The binder, a nanobody, covered a mostly helical surface of a group-specific protein from Bacillus, where hydrophobic side chains lay beside acidic residues and an arginine. Nothing here was made or tested in a laboratory: all structures and binding effects were computed.

Target sequence: MNTTQNMQKERIKEELIRFCKEGVYTDGFNAEFQEELIKNADKIADILISDECQVDMDNLKDEIEDAIRVYVLLR

Starting binder: QLQLVESGGGLVQAGGSLRLSCTASGSFYPAGWFRQGPGKEREFVAVIWPDGTRTYYVDSVKGRFTISRDNAKNTLYLQMNSLKSEDTAVYYCAANDDDLYNLYVYWGKGTRVTVSS

Predicted structure:
Amino acid sequence: MNTTQNMQKERIKEELIRFCKEGVYTDGFNAEFQEELIKNADKIADILISDECQVDMDNLKDEIEDAIRVYVLLR
Amino acid sequence: QLQLVESGGGLVQAGGSLRLSCTASGSFYPAGWFRQGPGKEREFVAVIWPDGTRTYYVDSVKGRFTISRDNAKNTLYLQMNSLKSEDTAVYYCAANDDDLYNLYVYWGKGTRVTVSS
Repeated sequence: MNTTQNMQKERIKEELIRFCKEGVYTDGFNAEFQEELIKNADKIADILISDECQVDMDNLKDEIEDAIRVYVLLR
Repeated sequence: QLQLVESGGGLVQAGGSLRLSCTASGSFYPAGWFRQGPGKEREFVAVIWPDGTRTYYVDSVKGRFTISRDNAKNTLYLQMNSLKSEDTAVYYCAANDDDLYNLYVYWGKGTRVTVSS
């Protein structure tokens, strides 16, 4: 993972954790699942980071929603 | 209530190719393929995003398998090339529906793939 991908991964993790703690769009999930998302933020961010596809950093809400749904399939 | 039906499994020689299909009873969000080999736990193979623009594969199948989807037909595909004996398994498709907050994963009944030496 290169320097740019590492910076993007950290921002994705921070935004996901912030969404869960502030209840912005994740408050439709129960508290146990919100805690699970926080604990697995690294895995969820890794779902988005790829050498083949760029993350739309201007639309992180939608990117993170998609990553959460993929995470549910994989967990 | 999403129903998933896999097809396309069979017997194939090592080095050969096979294409699996999974037809859903309605629209589905991210979808993927999993497999369970004899005496093993079910393992992840590949996943595809709803618009088909992103894919992700387990390392052991990268470069050999290709996941794709045709949303007009509610169908998911797995093209399997350069098959190896370790690819022998029952292959399952899995998907979420379009409700973000529904954490339930829907599973097909599976299609058997046997790769002979």

Numbering ran sequentially along each chain, not by an antibody scheme. Each design was compared with the parent, the best binder up to that point.

## Design 1: Position 53

Thr53, which grazed target Cys53, became Leu. Introduced into the parent, the swap produced no net change in predicted binding and was dropped. Leucine, though larger, made the same marginal contact.

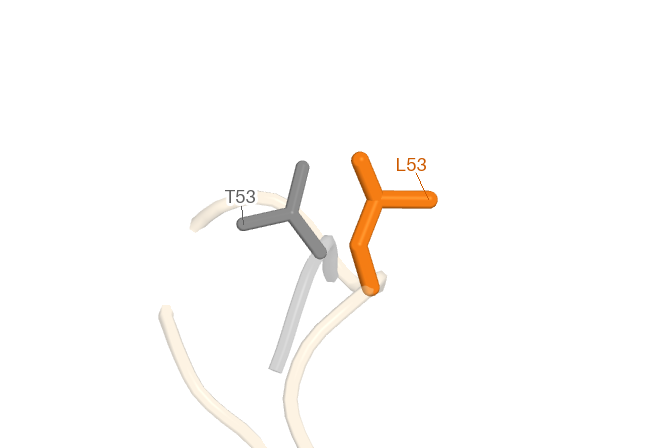
Thr53 to Leu, with the old side chain gray and the new orange; target residues, blue elsewhere, were too distant to draw. Throughout, dashed lines are the polar contacts of just the one model drawn; only those that persist from model to model count as bonds in the text.

## Design 2: Positions 29, 49, 98 and 101

The swaps were Tyr29 to Arg, Trp49 to Ser, Asp98 to Lys and Tyr101 to Ile. Tyr29 had rested on target Arg69, which Asp98 brushed. Trp49 had covered target Ile47, Asp66 and Val70, while Tyr101 met target Tyr25, Gly28 and Phe29.

Once these were made, the predicted interaction was undermined, and the parent stayed. No reliable binding arrangement emerged; losing three aromatic rings may have removed too much packing.

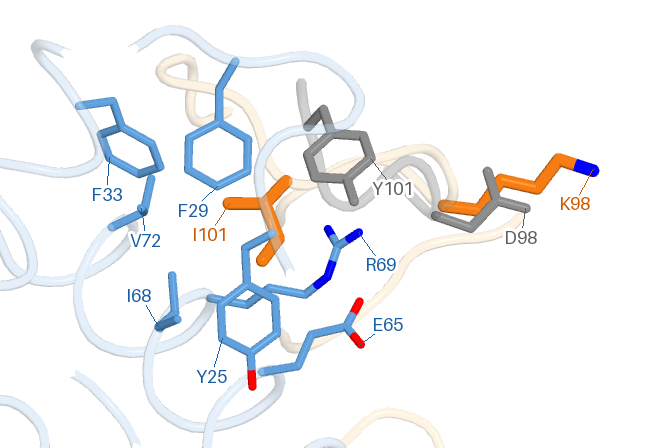
Tyr101 to Ile and Asp98 to Lys, with target Tyr25, Phe29 and Arg69.

## Design 3: Positions 49, 50, 96 and 100

This design changed Trp49 to Arg, Pro50 to Ser, Asn96 to Phe and Leu100 to Pro. Trp49 had packed as above, Pro50 lacked a steady partner, Asn96 skimmed target Arg69, Val72 and Leu73, and Leu100 lay against target Phe29, Glu65 and Arg69.

Bearing these swaps, the binder was predicted to bind more strongly and became the parent. Arg49 formed salt bridges with target Glu63 and Asp66, and binder Ser50 hydrogen-bonded to that aspartate. Phe96 packed where asparagine had only skimmed. Binder Phe34 reached target Leu73, and Val47 reached target Leu73 and Leu74. Charge pairing and fuller hydrophobic coverage probably outweighed Pro100's lighter touch and binder Arg54's lost bridge to target Glu63, though no swap could be credited alone.

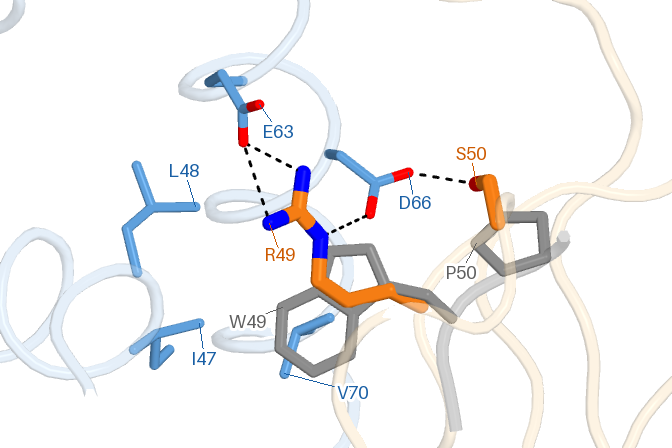
Trp49 to Arg and Pro50 to Ser, with target Ile47, Glu63, Asp66 and Val70.

## Design 4: Positions 50, 56 and 103

The swaps were Ser50 to Tyr, Tyr56 to Met and Leu103 to Val. Binder Ser50 had held target Asp66, and Leu103 touched target Phe29 and Phe33. Tyr56 had hydrogen-bonded to target Ile47's backbone and covered that residue, Val70 and Leu74.

The design was classified as neutral for predicted affinity and set aside. Tyr50 lost the hydrogen bonds and Met56 kept only target Leu74. Possibly in compensation, Val103 added target Val72 and Arg54 regained target Glu63.

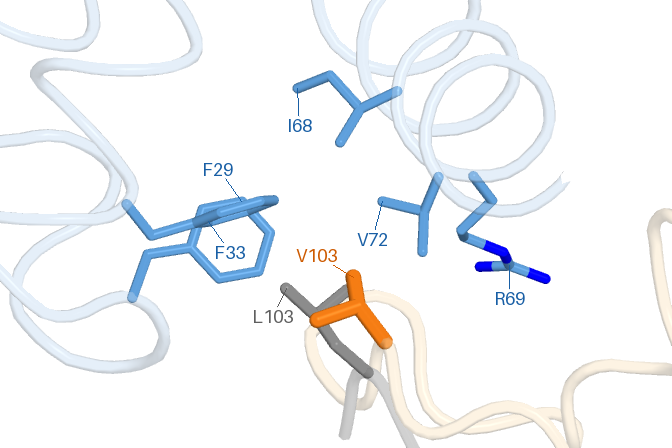
Leu103 to Val, with target Phe29, Phe33 and Val72.

## Design 5: Positions 30, 54, 96 and 100

Here Pro30 went to Val, Arg54 to Ser, Phe96 to Gln and Pro100 to Asp. Pro30 had contacted target Asp66, Arg69 and Val70; Arg54, target Ser50 and Cys53; and Phe96, target Arg69, Val72 and Leu73. Pro100 had made only glancing contacts.

The model indicated impaired binding, so the parent remained. Ser54 had no steady partner, Gln96 kept only target Arg69, and Asp100 sat near target Glu65. Lost packing and charge repulsion were plausible causes.

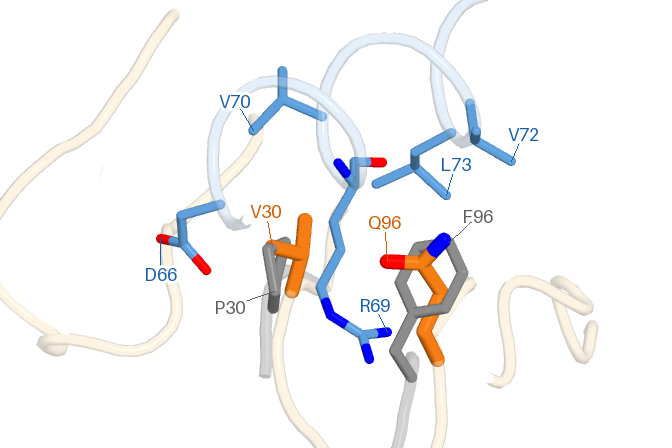
Pro30 to Val and Phe96 to Gln, with target Arg69, Val70, Val72 and Leu73.

## Design 6: Positions 54, 96, 100 and 101

Arg54 to Ser and Pro100 to Asp recurred, alongside Phe96 to Arg and Tyr101 to Arg. Tyr101 had leaned on target Tyr25; the others had the parent contacts just described.

This binder was predicted to hold more loosely and was discarded. Asp100 and Arg101 formed salt bridges with target Arg69 and Asp27, respectively. However, Arg96 brought positive charge beside target Arg69, and binder Phe34 and Val47 lost their leucine contacts, which likely cost more than the bridges returned.

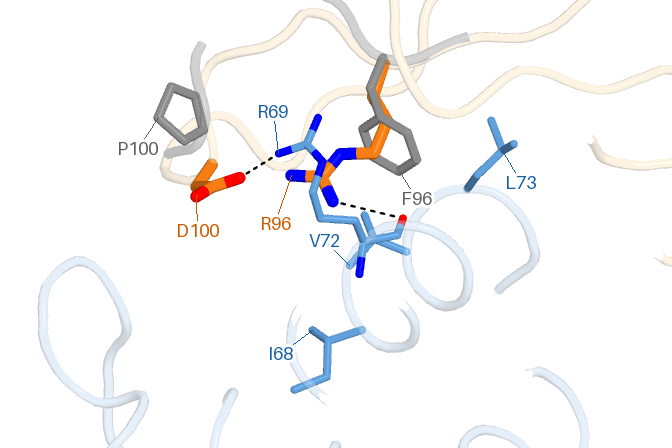
Phe96 to Arg and Pro100 to Asp, with the old binder overlaid on the new pose beside target Arg69, Val72 and Leu73.

## Design 7: Position 101

Tyr101 to Arg came alone, removing the ring from target Tyr25. In the parent, it produced a predicted gain in binding and was kept. Arg101 merely brushed target Arg69, to which Asn102 gained a backbone hydrogen bond while Tyr29 lost its packing. These contacts did not clearly explain the gain, but the preceding combination had evidently concealed a useful swap.

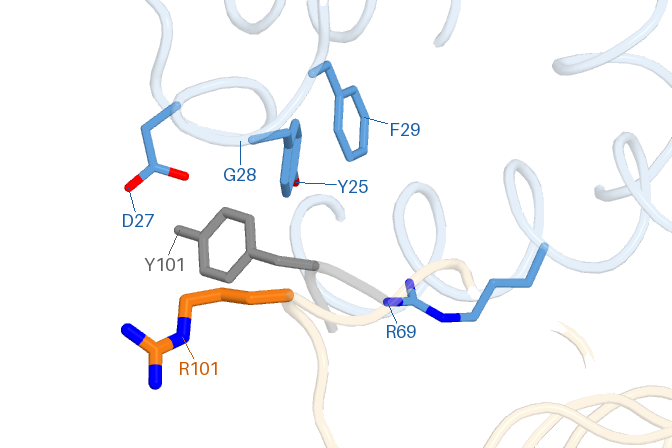
Tyr101 to Arg, with target Tyr25, Asp27 and Arg69.

## Design 8: Positions 51, 53 and 102

The swaps were Asp51 to Asn, Thr53 to Leu and Asn102 to Asp. Binder Asp51 had no lasting contact, Thr53 grazed target Cys53, and Asn102's backbone bonded to target Arg69.

With these made, the modelled interaction was strengthened, and all three were carried forward. Leu53 now packed against target Cys53, Asn51 stayed unengaged, and Asp102 retained the backbone bond. Since Leu53 alone had been neutral earlier, the gain probably depended on its companions or the changed parent.

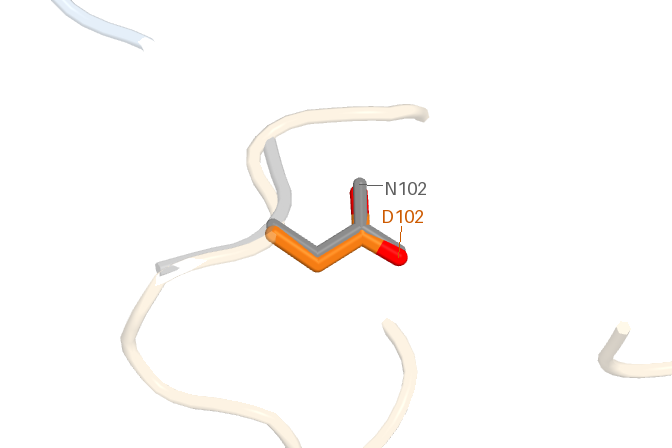
Asn102 to Asp, with no target residue near enough to draw.

## Design 9: Positions 49, 96 and 100

Arg49 to Trp joined Phe96 to Leu and Pro100 to Asp. Arg49 had bridged target Glu63 and Asp66, Phe96 covered target Arg69, Val72 and Leu73, and Pro100's backbone bonded to that arginine.

Carrying these swaps, the binder was predicted to bind far less strongly and was dropped. Trp49 recovered its original packing without the salt bridges, Leu96 missed target Val72, and Phe34 and Val47 left the target leucines. Asp100's new bridge to target Arg69 apparently could not compensate.

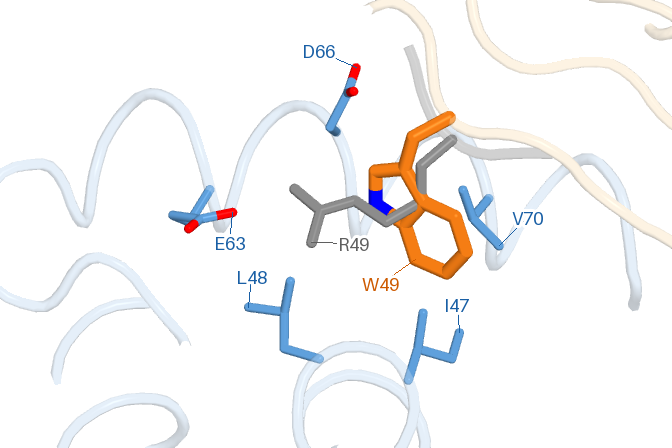
Arg49 to Trp, with target Ile47, Glu63, Asp66 and Val70.

## Design 10: Positions 30, 54 and 96

The swaps were Pro30 to Asn, Arg54 to Ser and Phe96 to Arg. Pro30 and Phe96 had packed around target Arg69, while Arg54 now hydrogen-bonded to the target backbone at Asp46, Ile47 and Ile49.

The prediction classed this design as sharply affinity-reducing, leaving the parent in place. No dependable complex emerged. Lost packing, lost hydrogen bonds and repulsion between arginines could all have contributed.

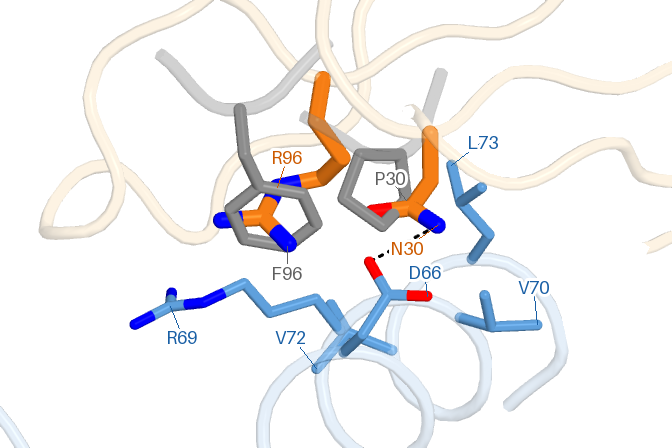
Pro30 to Asn and Phe96 to Arg, with target Asp66, Arg69 and Leu73.

## Design 11: Positions 47, 56, 101 and 102

This design combined Val47 to Asp, Tyr56 to Phe, Arg101 to Ser and Asp102 to Glu. Val47 had nestled against target Val70, Leu73 and Leu74. Tyr56 and Asp102 had bonded to target Ile47 and Arg69, respectively, and Arg101 by now bridged to target Asp27.

The model returned severely impaired binding and no trustworthy placement, so nothing was kept. Putting aspartate's charge against a hydrophobic patch was a likely, though unisolated, cause.

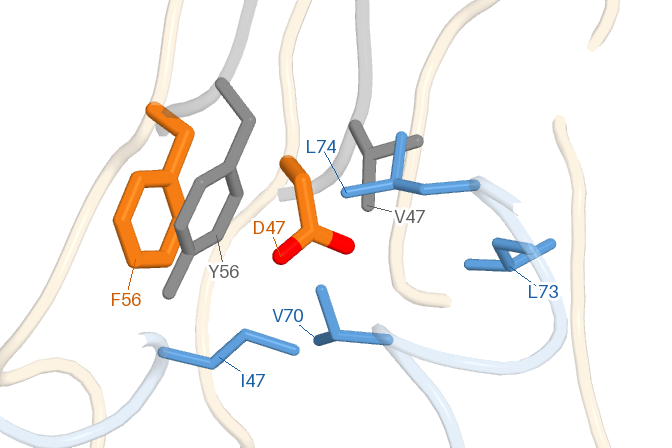
Tyr56 to Phe and Val47 to Asp, with target Ile47, Val70, Leu73 and Leu74.

## Design 12: Positions 32, 56 and 101

The swaps were Gly32 to Leu, Tyr56 to Val and Arg101 to His. Gly32 had just reached target Leu73, Tyr56 spanned target Ile47, Val70 and Leu74, and Arg101 paired with target Asp27.

This binder was expected to hold much more loosely and was rejected. Leu32 packed against target Leu73 and His101 against target Tyr25, but Val56 lost steady contact and Val47 left both target leucines. Bulk at position 32 may have propped the surfaces apart.

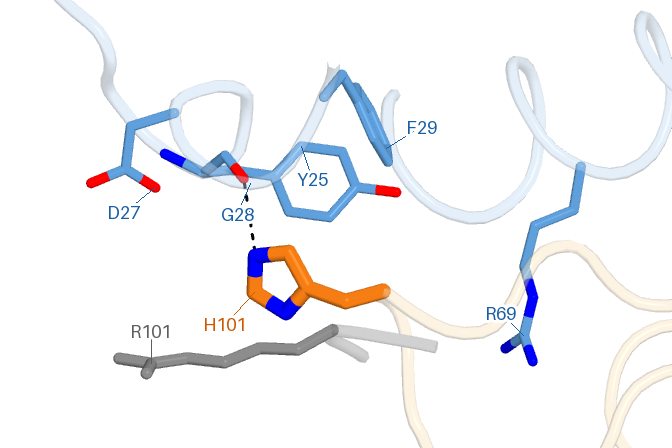
Arg101 to His, with target Tyr25, Asp27 and Phe29.

## Design 13: Position 32

Gly32 to Ala added one methyl group where the binder grazed target Leu73. Introduced alone, it produced a large predicted loss in binding, and glycine stayed. Ala32 gained no packing, while Val47 lost target Leu73 and Leu74 and Arg54 lost its bond to target Asp46. The close fit seemed to leave no room for a side chain, although glycine's backbone flexibility might also have mattered.

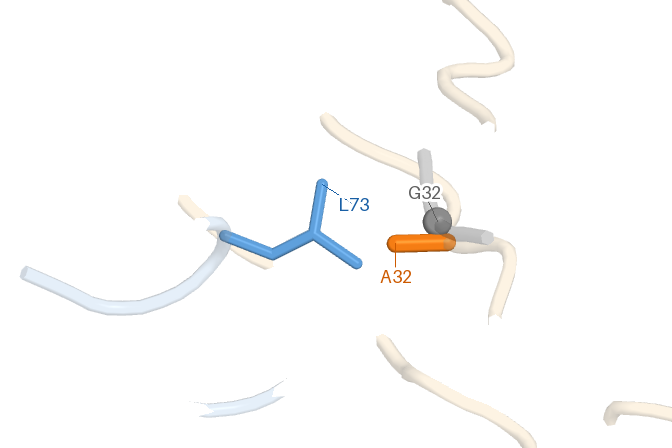
Gly32 to Ala, with target Leu73.

## Design 14: Positions 32, 56, 96 and 103

Here Gly32 went to Thr, Tyr56 to Lys, Phe96 to Glu and Leu103 to Ile. The first three had faced the patch around target Leu73 and Leu74; Leu103 had touched target Phe29, Phe33 and Arg69.

Once these were made, the computed interaction was badly undermined, with no credible arrangement, and the parent stood. Crowding at position 32 and charges on hydrophobic surfaces were plausible reasons.

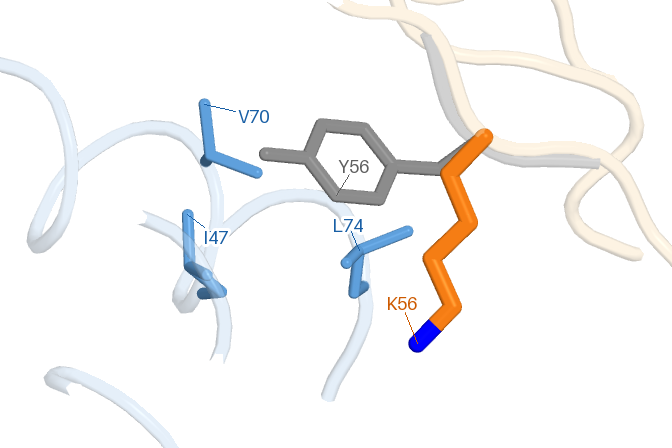
Tyr56 to Lys, with the variant overlaid on the parent's pose beside target Ile47, Val70 and Leu74.

## Design 15: Positions 28, 101 and 102

The swaps were Phe28 to Ile, Arg101 to Tyr and Asp102 to Ser. Phe28 had no regular partner, Arg101 bridged to target Asp27, and Asp102's backbone held target Arg69.

Bearing these, the binder had about the same predicted strength and was not adopted. Ile28 remained unengaged and Tyr101 touched only lightly, suggesting the bridge was dispensable here. Ser102 kept the hydrogen bond, which used the backbone rather than the side chain.

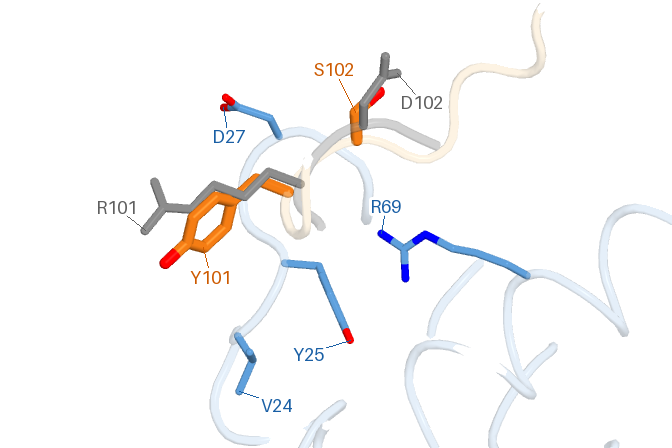
Arg101 to Tyr and Asp102 to Ser, with target Tyr25, Asp27 and Arg69.

## Design 16: Positions 30, 54, 96 and 101

Pro30 to Asn, Arg54 to Ser and Phe96 to Arg returned with Arg101 to Pro. The old residues had supplied packing around target Arg69, bonds to the target backbone and the bridge to target Asp27.

The design was classed as greatly reducing predicted affinity and was discarded. It could not be placed reliably, probably for the same reasons as design 10.

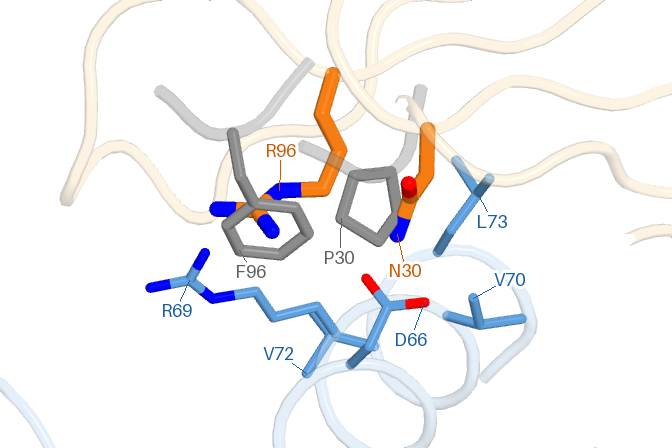
Pro30 to Asn and Phe96 to Arg, with target Arg69, Val70 and Val72.

## The best design and what the target favored

Design 8 was best overall, with far better predicted binding than the start. It carried Trp49 to Arg, Pro50 to Ser, Asp51 to Asn, Thr53 to Leu, Asn96 to Phe, Leu100 to Pro, Tyr101 to Arg and Asn102 to Asp.

Final binder: QLQLVESGGGLVQAGGSLRLSCTASGSFYPAGWFRQGPGKEREFVAVIRSNGLRTYYVDSVKGRFTISRDNAKNTLYLQMNSLKSEDTAVYYCAAFDDDPRDLYVYWGKGTRVTVSS

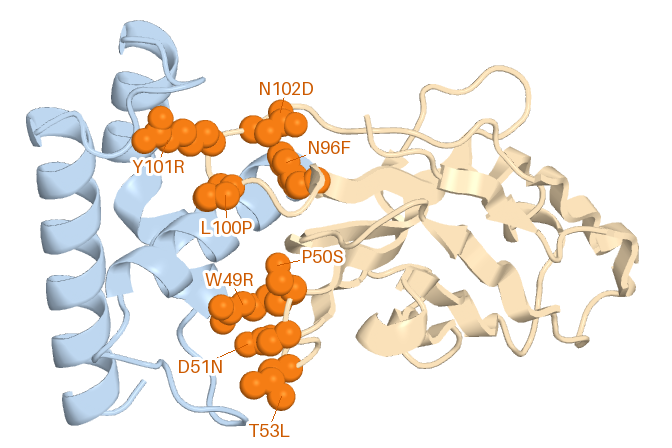
The final complex, with the target pale blue, the binder pale orange and side chains changed from the start as orange spheres.

The predictions favored close hydrophobic coverage of target Val70, Val72, Leu73 and Leu74 by binder Pro30, Phe34, Val47, Tyr56 and Phe96, with glycine at position 32. Around that core, they favored Arg49 facing target Glu63 and Asp66, Arg54 bonding to the target backbone, and binder backbone bonds to target Arg69. Most of these preferences were inferred from combined swaps.

Binder positions 50, 56, 102 and 103 tolerated some change, and arginine at 101 helped without proving indispensable. The predictions argued against enlarging Gly32, placing charge at binder positions 47 or 96, and trading contact with the target's paired leucines for peripheral salt bridges.